We start with a 94-residue minibinder that rests two of its helices against its target, a DUF559 domain-containing protein. Every structure here is modelled, and every verdict on binding is a prediction drawn from those models, not a measurement.

The target: MHIKWIRARRLRNEGTDAERRLWHYLRQRQLAGHKFRRQYPLAGYIVDFVCVPARLVIELDGGQHLDAIDYDRRRTEVLGREGYRVLRFWNDEVLLRTEDVVGEIFRVLEERSRA

The starting design: SLPEENENLLKFILMMVKSEEHKAEVERLIEELRAAGDDAARIAEVMVKALYLVDRAGFGRRFRELFRAGARKMAREIREAGAGSELFEEYLRQ

Predicted complex (target, then binder):
């Protein structure tokens, strides 16, 4: 088995696990009544999670390439023009420090709901 | 609103705590908050009890620091309004 293929498979699995882990906290209005949607089409992109009333997008990342960095920057700019704040978390951050991630999301939601 | 924000914070803590003992404690704090109405001293007692609970509920340092930052903001706002903020200030000294 090629080492590059093993690493790519592990990264894919971590991304799926991270998405599932975070969705557990976001679903069913559990986070202070805020409605999240996942894999949602928005401004020409498919975003990982969004709360439309708060105009908050959450994106999970597994790795970095130069092309991915430029794409992520333009994606954030396009969504920002539509009034959306974008929070990005690493997949391992979600899996290893779940409570910190959910706490940060809660903080940003509450700030945006007041404005 | 401030009353809604306080209840949302307690509901968030309720979602995050793991043990049945801590869940029951937070549920009692939510009942106490609702019973406090507009009584600022009772509200402060409830919210500070919640802060102490977060400190002992087994959360990581970064999560706990999120609540400590909120406590500093609350203490400042109460002081600026000319009210006593002693409960929050004592919590922050811990």
């Amino acid at each position: 088995m090629h080492i590059k293929w093993i690493r790519a498979r592990r990264l894919r699995n971590e991304g799926t696990d991270a998405e599932r882990r975070l969705w557990h906290y976001l679903r069913q209005r559990q986070l202070a009544g805020h409605k999240f949607r996942r894999q949602y089409p928005l401004a020409g992109y498919i975003v990982d999670f969004v709360c439309v009333p708060a105009r908050l997008v959450i994106e999970l990342d597994g790795g970095q390439h130069l092309d991915a960095i430029d794409y992520d920057r333009r994606r954030t700019e396009v969504l920002g023009r539509e009034g959306y704040r974008v929070l990005r978390f690493w997949n391992d951050e979600v899996l290893l420090r779940t409570e910190d991630v959910v706490g940060e999301i809660f903080r940003v939601l509450e700030e945006r709901s007041r404005a | 609103s401030l009353p809604e924000e306080n209840e949302n914070l307690l509901k968030f803590i309720l979602m995050m705590v793991k043990s049945e003992e801590h869940k029951a404690e937070v549920e009692r704090l939510i009942e106490e908050l609702r019973a406090a109405g507009d009584d600022a001293a009772r509200i402060a007692e409830v919210m500070v009890k919640a802060l102490y609970l977060v400190d002992r509920a087994g959360f990581g340092r970064r999560f706990r620091e999120l609540f400590r930052a909120g406590a500093r903001k609350m203490a400042r706002e109460i002081r600026e309004a000319g009210a006593g903020s002693e409960l929050f200030e004592e919590y922050l000294r811990q």

Along the binder's helix 1, F12 nestles among target L31, V102, G103 and F106, with binder L9 also against F106. Binder M15 and M16 flank target Y25, and binder E5 forms a salt bridge with target R114. On helix 4, binder R62, F63 and L66 cover a helical stretch of the target from E99 to R107. Each candidate makes substitutions in the working design, the best binder we have at that point, and is compared with it.

## Candidate 1: F63H

Engineered into the starting design, F63H is predicted to loosen binding greatly. On helix 4, the phenylalanine lies against target E99 and G103, where glycine leaves room for a ring to approach. With histidine, the binder cannot be placed reliably. We can infer that a smaller, more polar ring covers this patch poorly, and we keep F63.

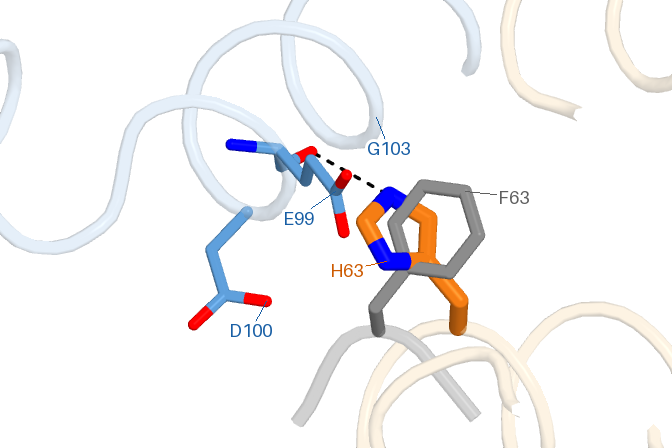
F63H beside target E99, D100 and G103, with the old side chain gray, the new one orange and target residues blue. Dashes in these pictures mark polar contacts in a single prediction; some don't hold up in repeat predictions, and the text doesn't count them.

## Candidate 2: E5R

With E5R, binding is expected to increase. This helix 1 position gives up its salt bridge to target R114, and the arginine only grazes target E110. Those contacts hardly explain a gain, though a positive charge may suit the acidic surface nearby. E5R enters the working design.

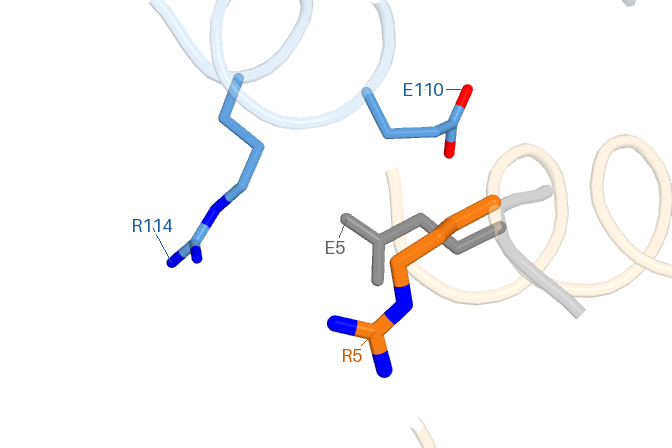
E5R with target E110 and R114.

## Candidate 3: L66N

Predicted affinity after L66N is sharply reduced. The leucine, on helix 4, rests against target G103 and R107, and the asparagine variant has no dependable bound arrangement. In the interface as it stands, helix 4 may need that nonpolar contact to stay seated. We keep the leucine.

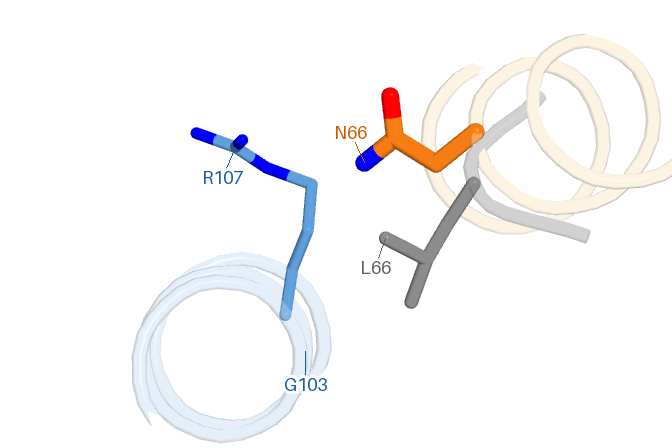
L66N with target G103 and R107.

## Candidate 4: R5N+M15W

The computed change in binding for R5N+M15W is a large decrease. Both sit on helix 1, where R5 skims target E110 and M15 fits against target Y25, Q30 and L31. The new complex is too uncertain to read. Tryptophan may be too bulky for the methionine's space, but we cannot separate that from losing the arginine. Neither is kept.

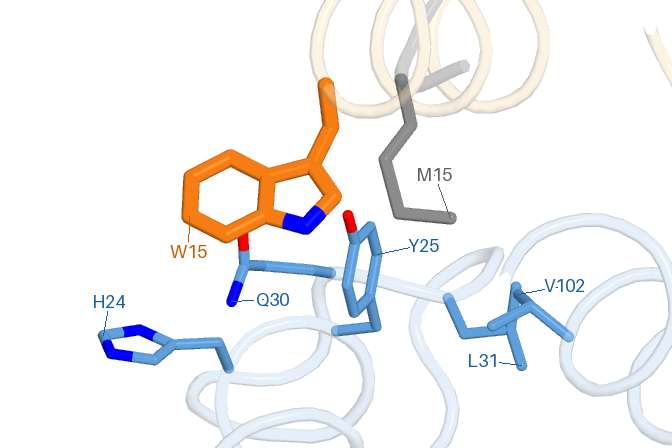
M15W among target H24, Y25, Q30, L31 and V102.

## Candidate 5: G60S+G70V

Built into the working design, G60S+G70V is predicted to leave binding about the same. In a binder loop, G60 only brushes target E99, whereas serine hydrogen-bonds to both E99 and D100. Position 70, on helix 4, makes no lasting contact either way. Target G103 trades binder F12 for F63. The new hydrogen bonds bring no evident net benefit, and the working design stands.

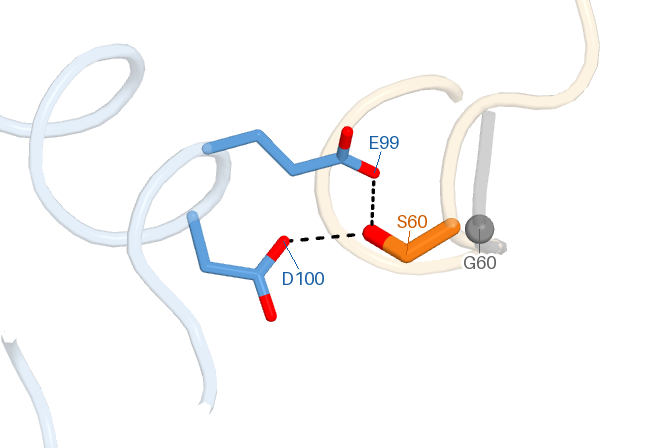
G60S with target E99 and D100.

## Candidate 6: L9R

Once L9R is in place, we expect stronger binding. The helix 1 leucine touches target F106; arginine keeps that contact and adds a salt bridge to target E110, although binder M15 loses target L31. Arginine plausibly does two jobs, its hydrocarbon stem covering the ring while its tip pairs with the acid. We carry L9R forward alongside E5R.

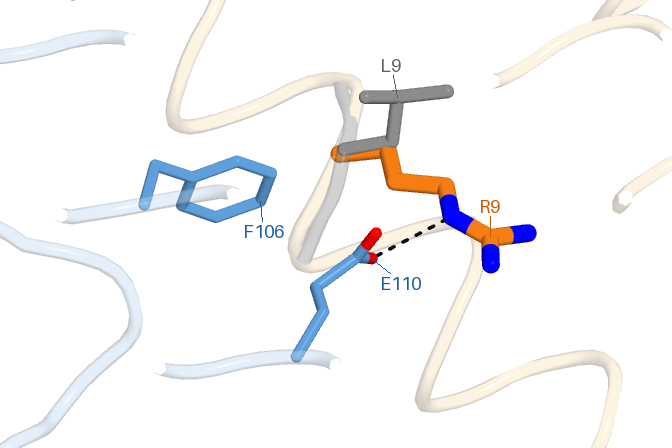
L9R with target F106 and E110.

## Candidate 7: F59Y

Modelled affinity after F59Y is much lower. This loop phenylalanine scarcely reaches target E99. Tyrosine makes fuller contact, but the backbone hydrogen bond between binder G60 and target E99 disappears. Accommodating the extra hydroxyl may shift the loop out of a useful position, so F59 stays.

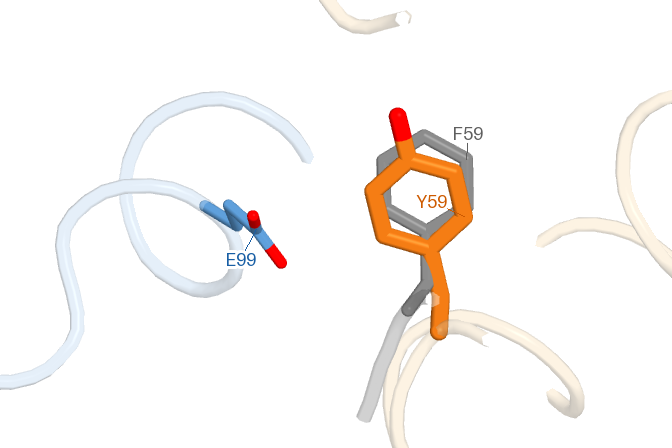
F59Y next to target E99.

## Candidate 8: L66H

For L66H, the prediction is a large drop in binding. Histidine keeps the leucine's contact with target G103 but exchanges target R107 for E104, while binder F63 also reaches G103. Losing R107 may be the cost, with the rigid ring fitting poorly beside that long side chain. The substitution is set aside.

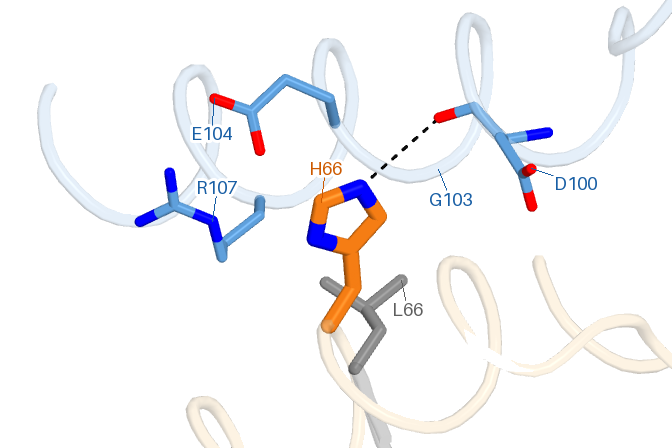
L66H among target D100, G103, E104 and R107.

## Candidate 9: N8R

Introducing N8R preserves predicted binding. On helix 1, asparagine and arginine both lean on A32 in a target loop, and binder M15 regains target L31. The added charge finds no partner, which may be why it makes little difference. We stay with N8.

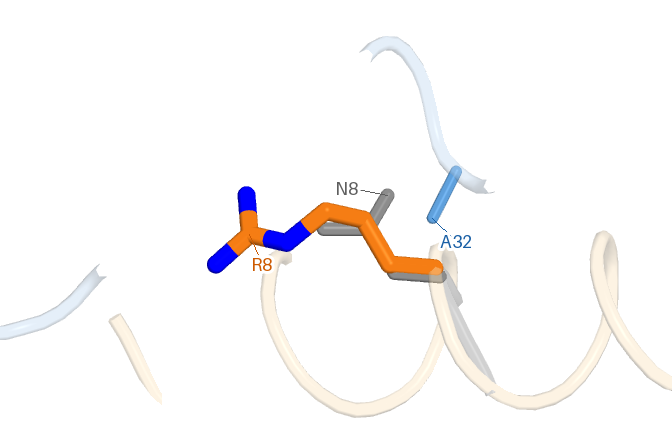
N8R beside target A32.

## Candidate 10: S1W

With S1W, binding is expected to fall below that of the working design. The serine at the binder's very tip has a glancing contact with target A115, and tryptophan finds no steady hold at all. The contacts do not explain the loss, though a large nonpolar ring has little to offer without a surface to cover. S1 remains.

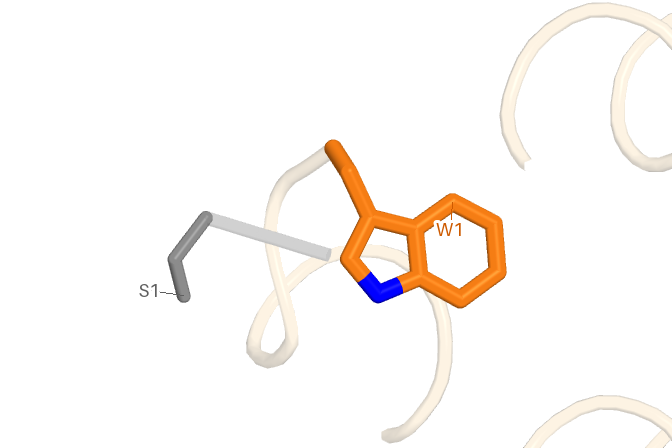
S1W, with the old binder laid onto the new pose and no target residue near enough to draw.

## Candidate 11: G60S+G70V

Predicted affinity after G60S+G70V, now on a design carrying L9R, is improved. Serine keeps the loop's backbone hydrogen bond to target E99 and adds a hydrogen bond to target D100. Where glycine made no steady contact, V70 now meets target F106 and E110. Binder F67 gains target F106 and binder F63 gains target G103, while binder F12 shifts from G103 to target A32 and binder R9 lies less closely against E110.

Only L9R distinguishes this from candidate 5, so it may help helix 4 settle with the valine in reach. We keep both substitutions and credit them as a pair.

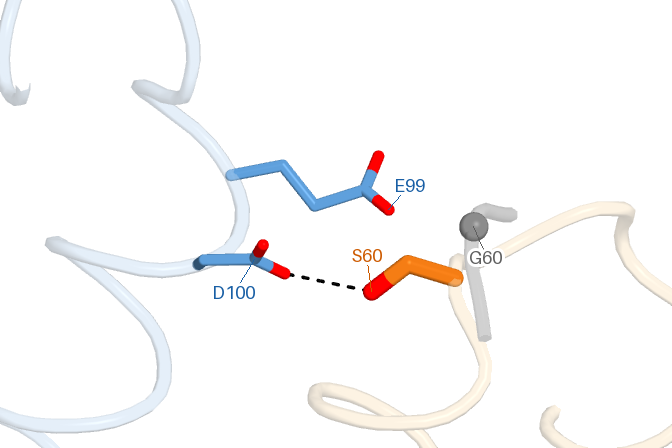
G60S beside target E99 and D100.

## Candidate 12: M16I+F63K

The modelled effect of M16I+F63K is a large loss of binding. On helix 1, methionine reaches target Y25, E99 and V102, and the shorter, branched isoleucine holds none of them. Lysine at 63 forms a salt bridge with target E99 but gives up the ring's contact with G103. Binder F12 also loses target A32 and V102. One charge pair apparently cannot repay so much lost packing, though either substitution could dominate. We keep neither.

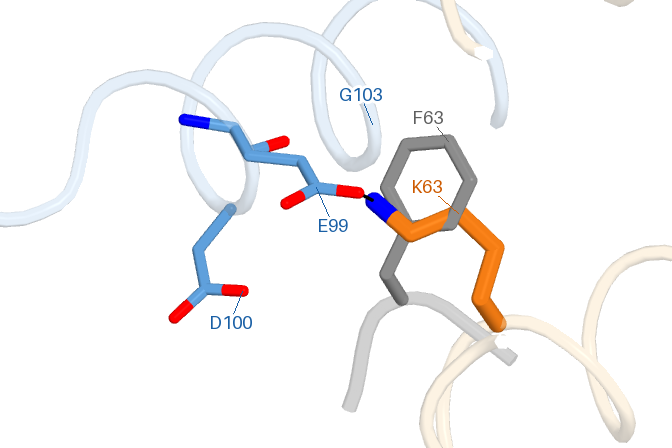
F63K with target E99, D100 and G103.

## Candidate 13: V70R

Placed in the working design, V70R is predicted to weaken binding severely. Valine touches target F106 and E110; arginine forms a salt bridge with E110 but leaves F106. Binder F67 loses that ring too, and binder L66 loses target R107. This suggests that compact nonpolar cover for F106 is worth more here than a charge pair. V70 stays.

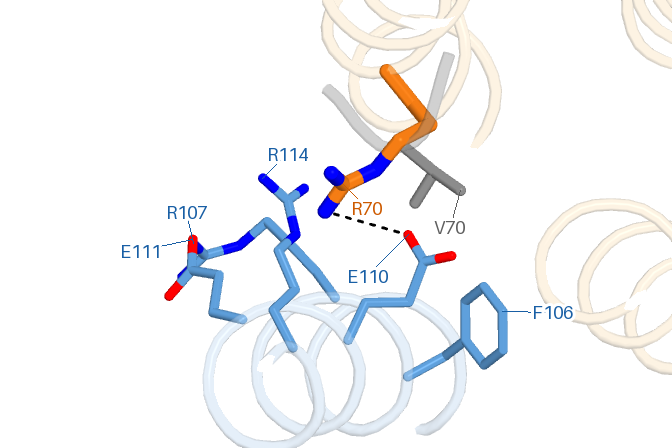
V70R among target F106, R107, E110, E111 and R114.

## Candidate 14: N8H

With N8H, we expect binding to stay level. Histidine keeps the asparagine's contact with target A32 and extends to G33. As with arginine, this helix 1 site seems to tolerate a larger side chain without rewarding it, and the working design is unchanged.

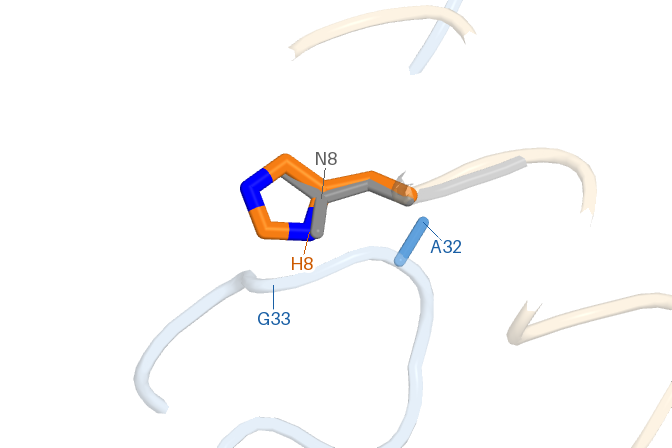
N8H with target A32 and G33.

## Candidate 15: R62F

Computed affinity after R62F is about the same. On helix 4, arginine lies against target D100, while phenylalanine turns to target G103. Among other shifts, target F106 trades binder R9 for L66, binder N8 hydrogen-bonds to the backbone of target A32, and binder F12 loses target A32 and V102. Gains and losses may simply cancel. We keep R62.

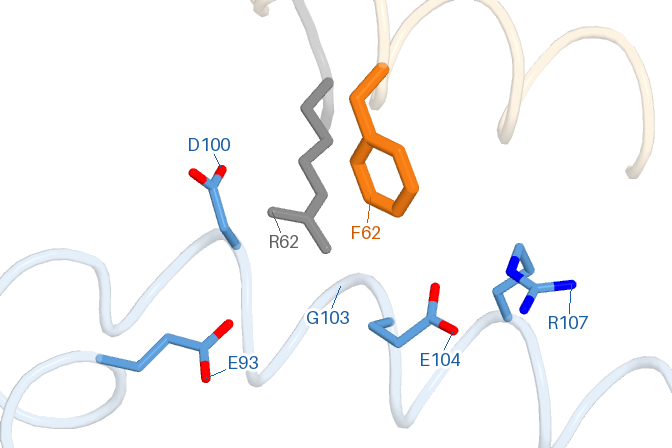
R62F among target E93, D100, G103, E104 and R107.

## Candidate 16: L66N

For L66N on the present working design, the predicted change in binding is an increase. Leucine here touches target G103, E104 and R107. Asparagine keeps them all and adds a hydrogen bond to R107. Farther along helix 4, binder A69 meets target R107 and binder K73 meets target E110, although binder E77 comes near that same negative charge.

This is the substitution that fared so poorly in candidate 3. Since then we have added L9R, G60S and G70V, which may seat the helix well enough for a small polar side chain to find its partner. L66N is carried forward.

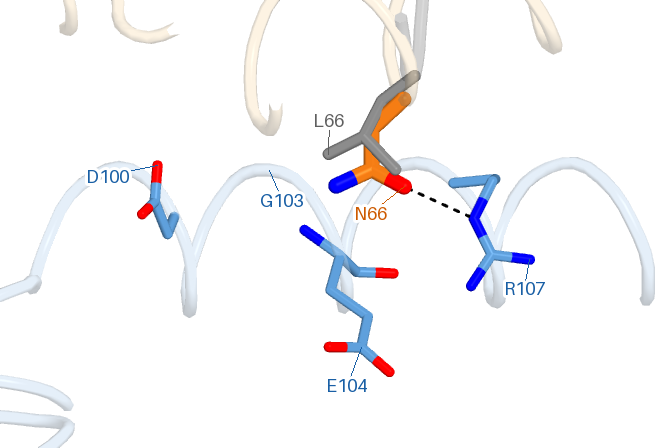
L66N among target D100, G103, E104 and R107.

## Candidate 17: K73I

Adding K73I is predicted to preserve binding. The helix 4 lysine makes a salt bridge with target E110 and hydrogen-bonds to the backbone of target E110 and S113. Isoleucine instead rests against target E110 and E111. Binder F59 and V70 pick up target E99 and R107 respectively, and binder E77 no longer crowds E110, perhaps offsetting the lost polar bonds. K73 stays.

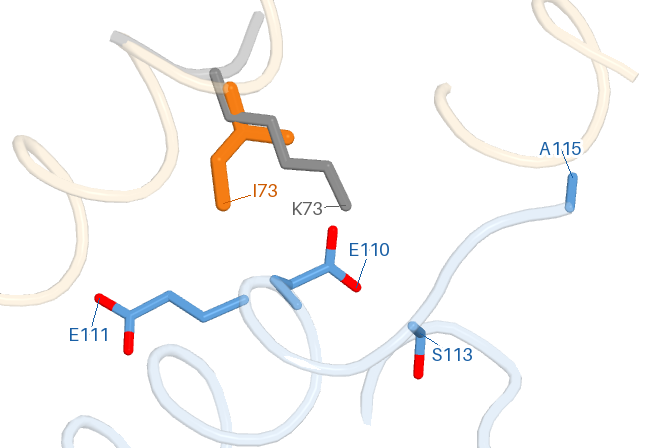
K73I with target E110, E111, S113 and A115.

## Candidate 18: K73R

Once K73R is made, binding is expected to match the working design. Arginine reproduces the lysine's salt bridge to target E110 and its hydrogen bonds to the target backbone at E110 and S113. The two long, positive side chains look interchangeable here, and we retain lysine.

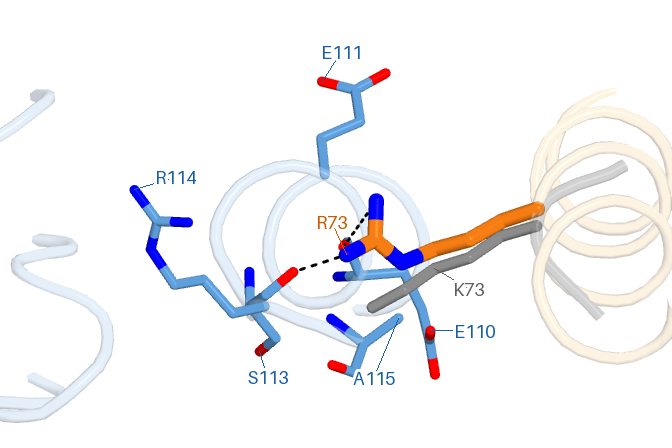
K73R with target E110, E111, S113, R114 and A115.

## Candidate 19: R62E+N66D

Predicted affinity after R62E+N66D is essentially unchanged. Binder position 62 swaps a salt bridge with target E104 for one with target R97, but now puts an acid near target D100 and E104. Aspartate at 66 turns the hydrogen bond with target R107 into a salt bridge and bonds to the backbone of E104. Binder S60 loses its backbone hydrogen bond to target E99. New attractions may balance these costs, and the pair is not adopted.

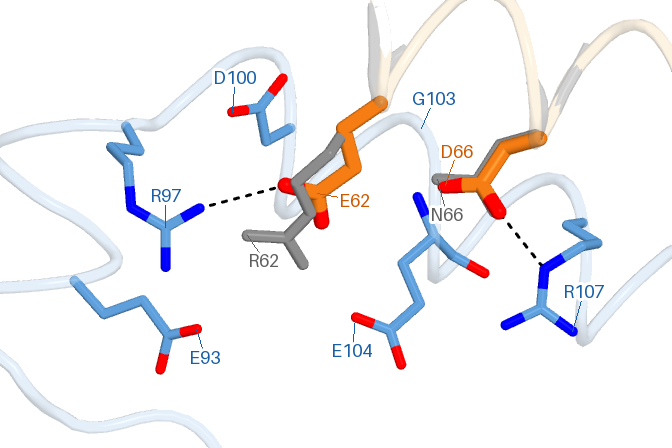
R62E+N66D among target E93, R97, D100, G103, E104 and R107.

## The design as a whole

The best design overall is candidate 16, carrying E5R+L9R+G60S+L66N+G70V, and it is predicted to bind far better than the start.

Its sequence: SLPERNENRLKFILMMVKSEEHKAEVERLIEELRAAGDDAARIAEVMVKALYLVDRAGFSRRFRENFRAVARKMAREIREAGAGSELFEEYLRQ

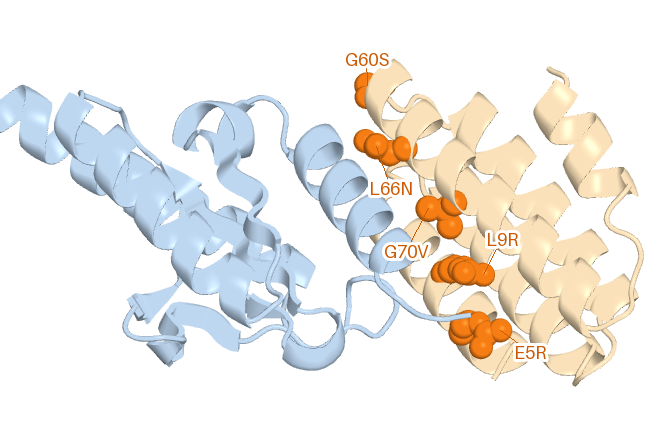
The whole final complex, with the target pale blue, the binder pale orange and side chains that differ from the start as orange spheres.

So what does this target want? The predictions favor a nonpolar core, with binder F12, M15, M16 and F63 covering the target around Y25, L31, V102 and G103. They also favor enclosing target F106 with binder F12, F67, the stem of R9 and a compact valine at 70.

Around that core, they favor arginine at binder positions 5 and 9, the latter paired with target E110, and a loop that hydrogen-bonds to target E99 and D100 through S60, a serine tested only together with V70. Binder position 66 does best in contact with target R107: leucine in the early interface, asparagine once the surrounding substitutions are present. Binder positions 8, 62 and 73 tolerate the alternatives tried.

The predictions argue against histidine at binder 63 or 66, tyrosine at 59, tryptophan at 1, and the pairs R5N+M15W and M16I+F63K. Above all, they favor salt bridges that leave packing intact, as with L9R, over those that cost it, as with V70R, and they favor judging each substitution in the company of its neighbors.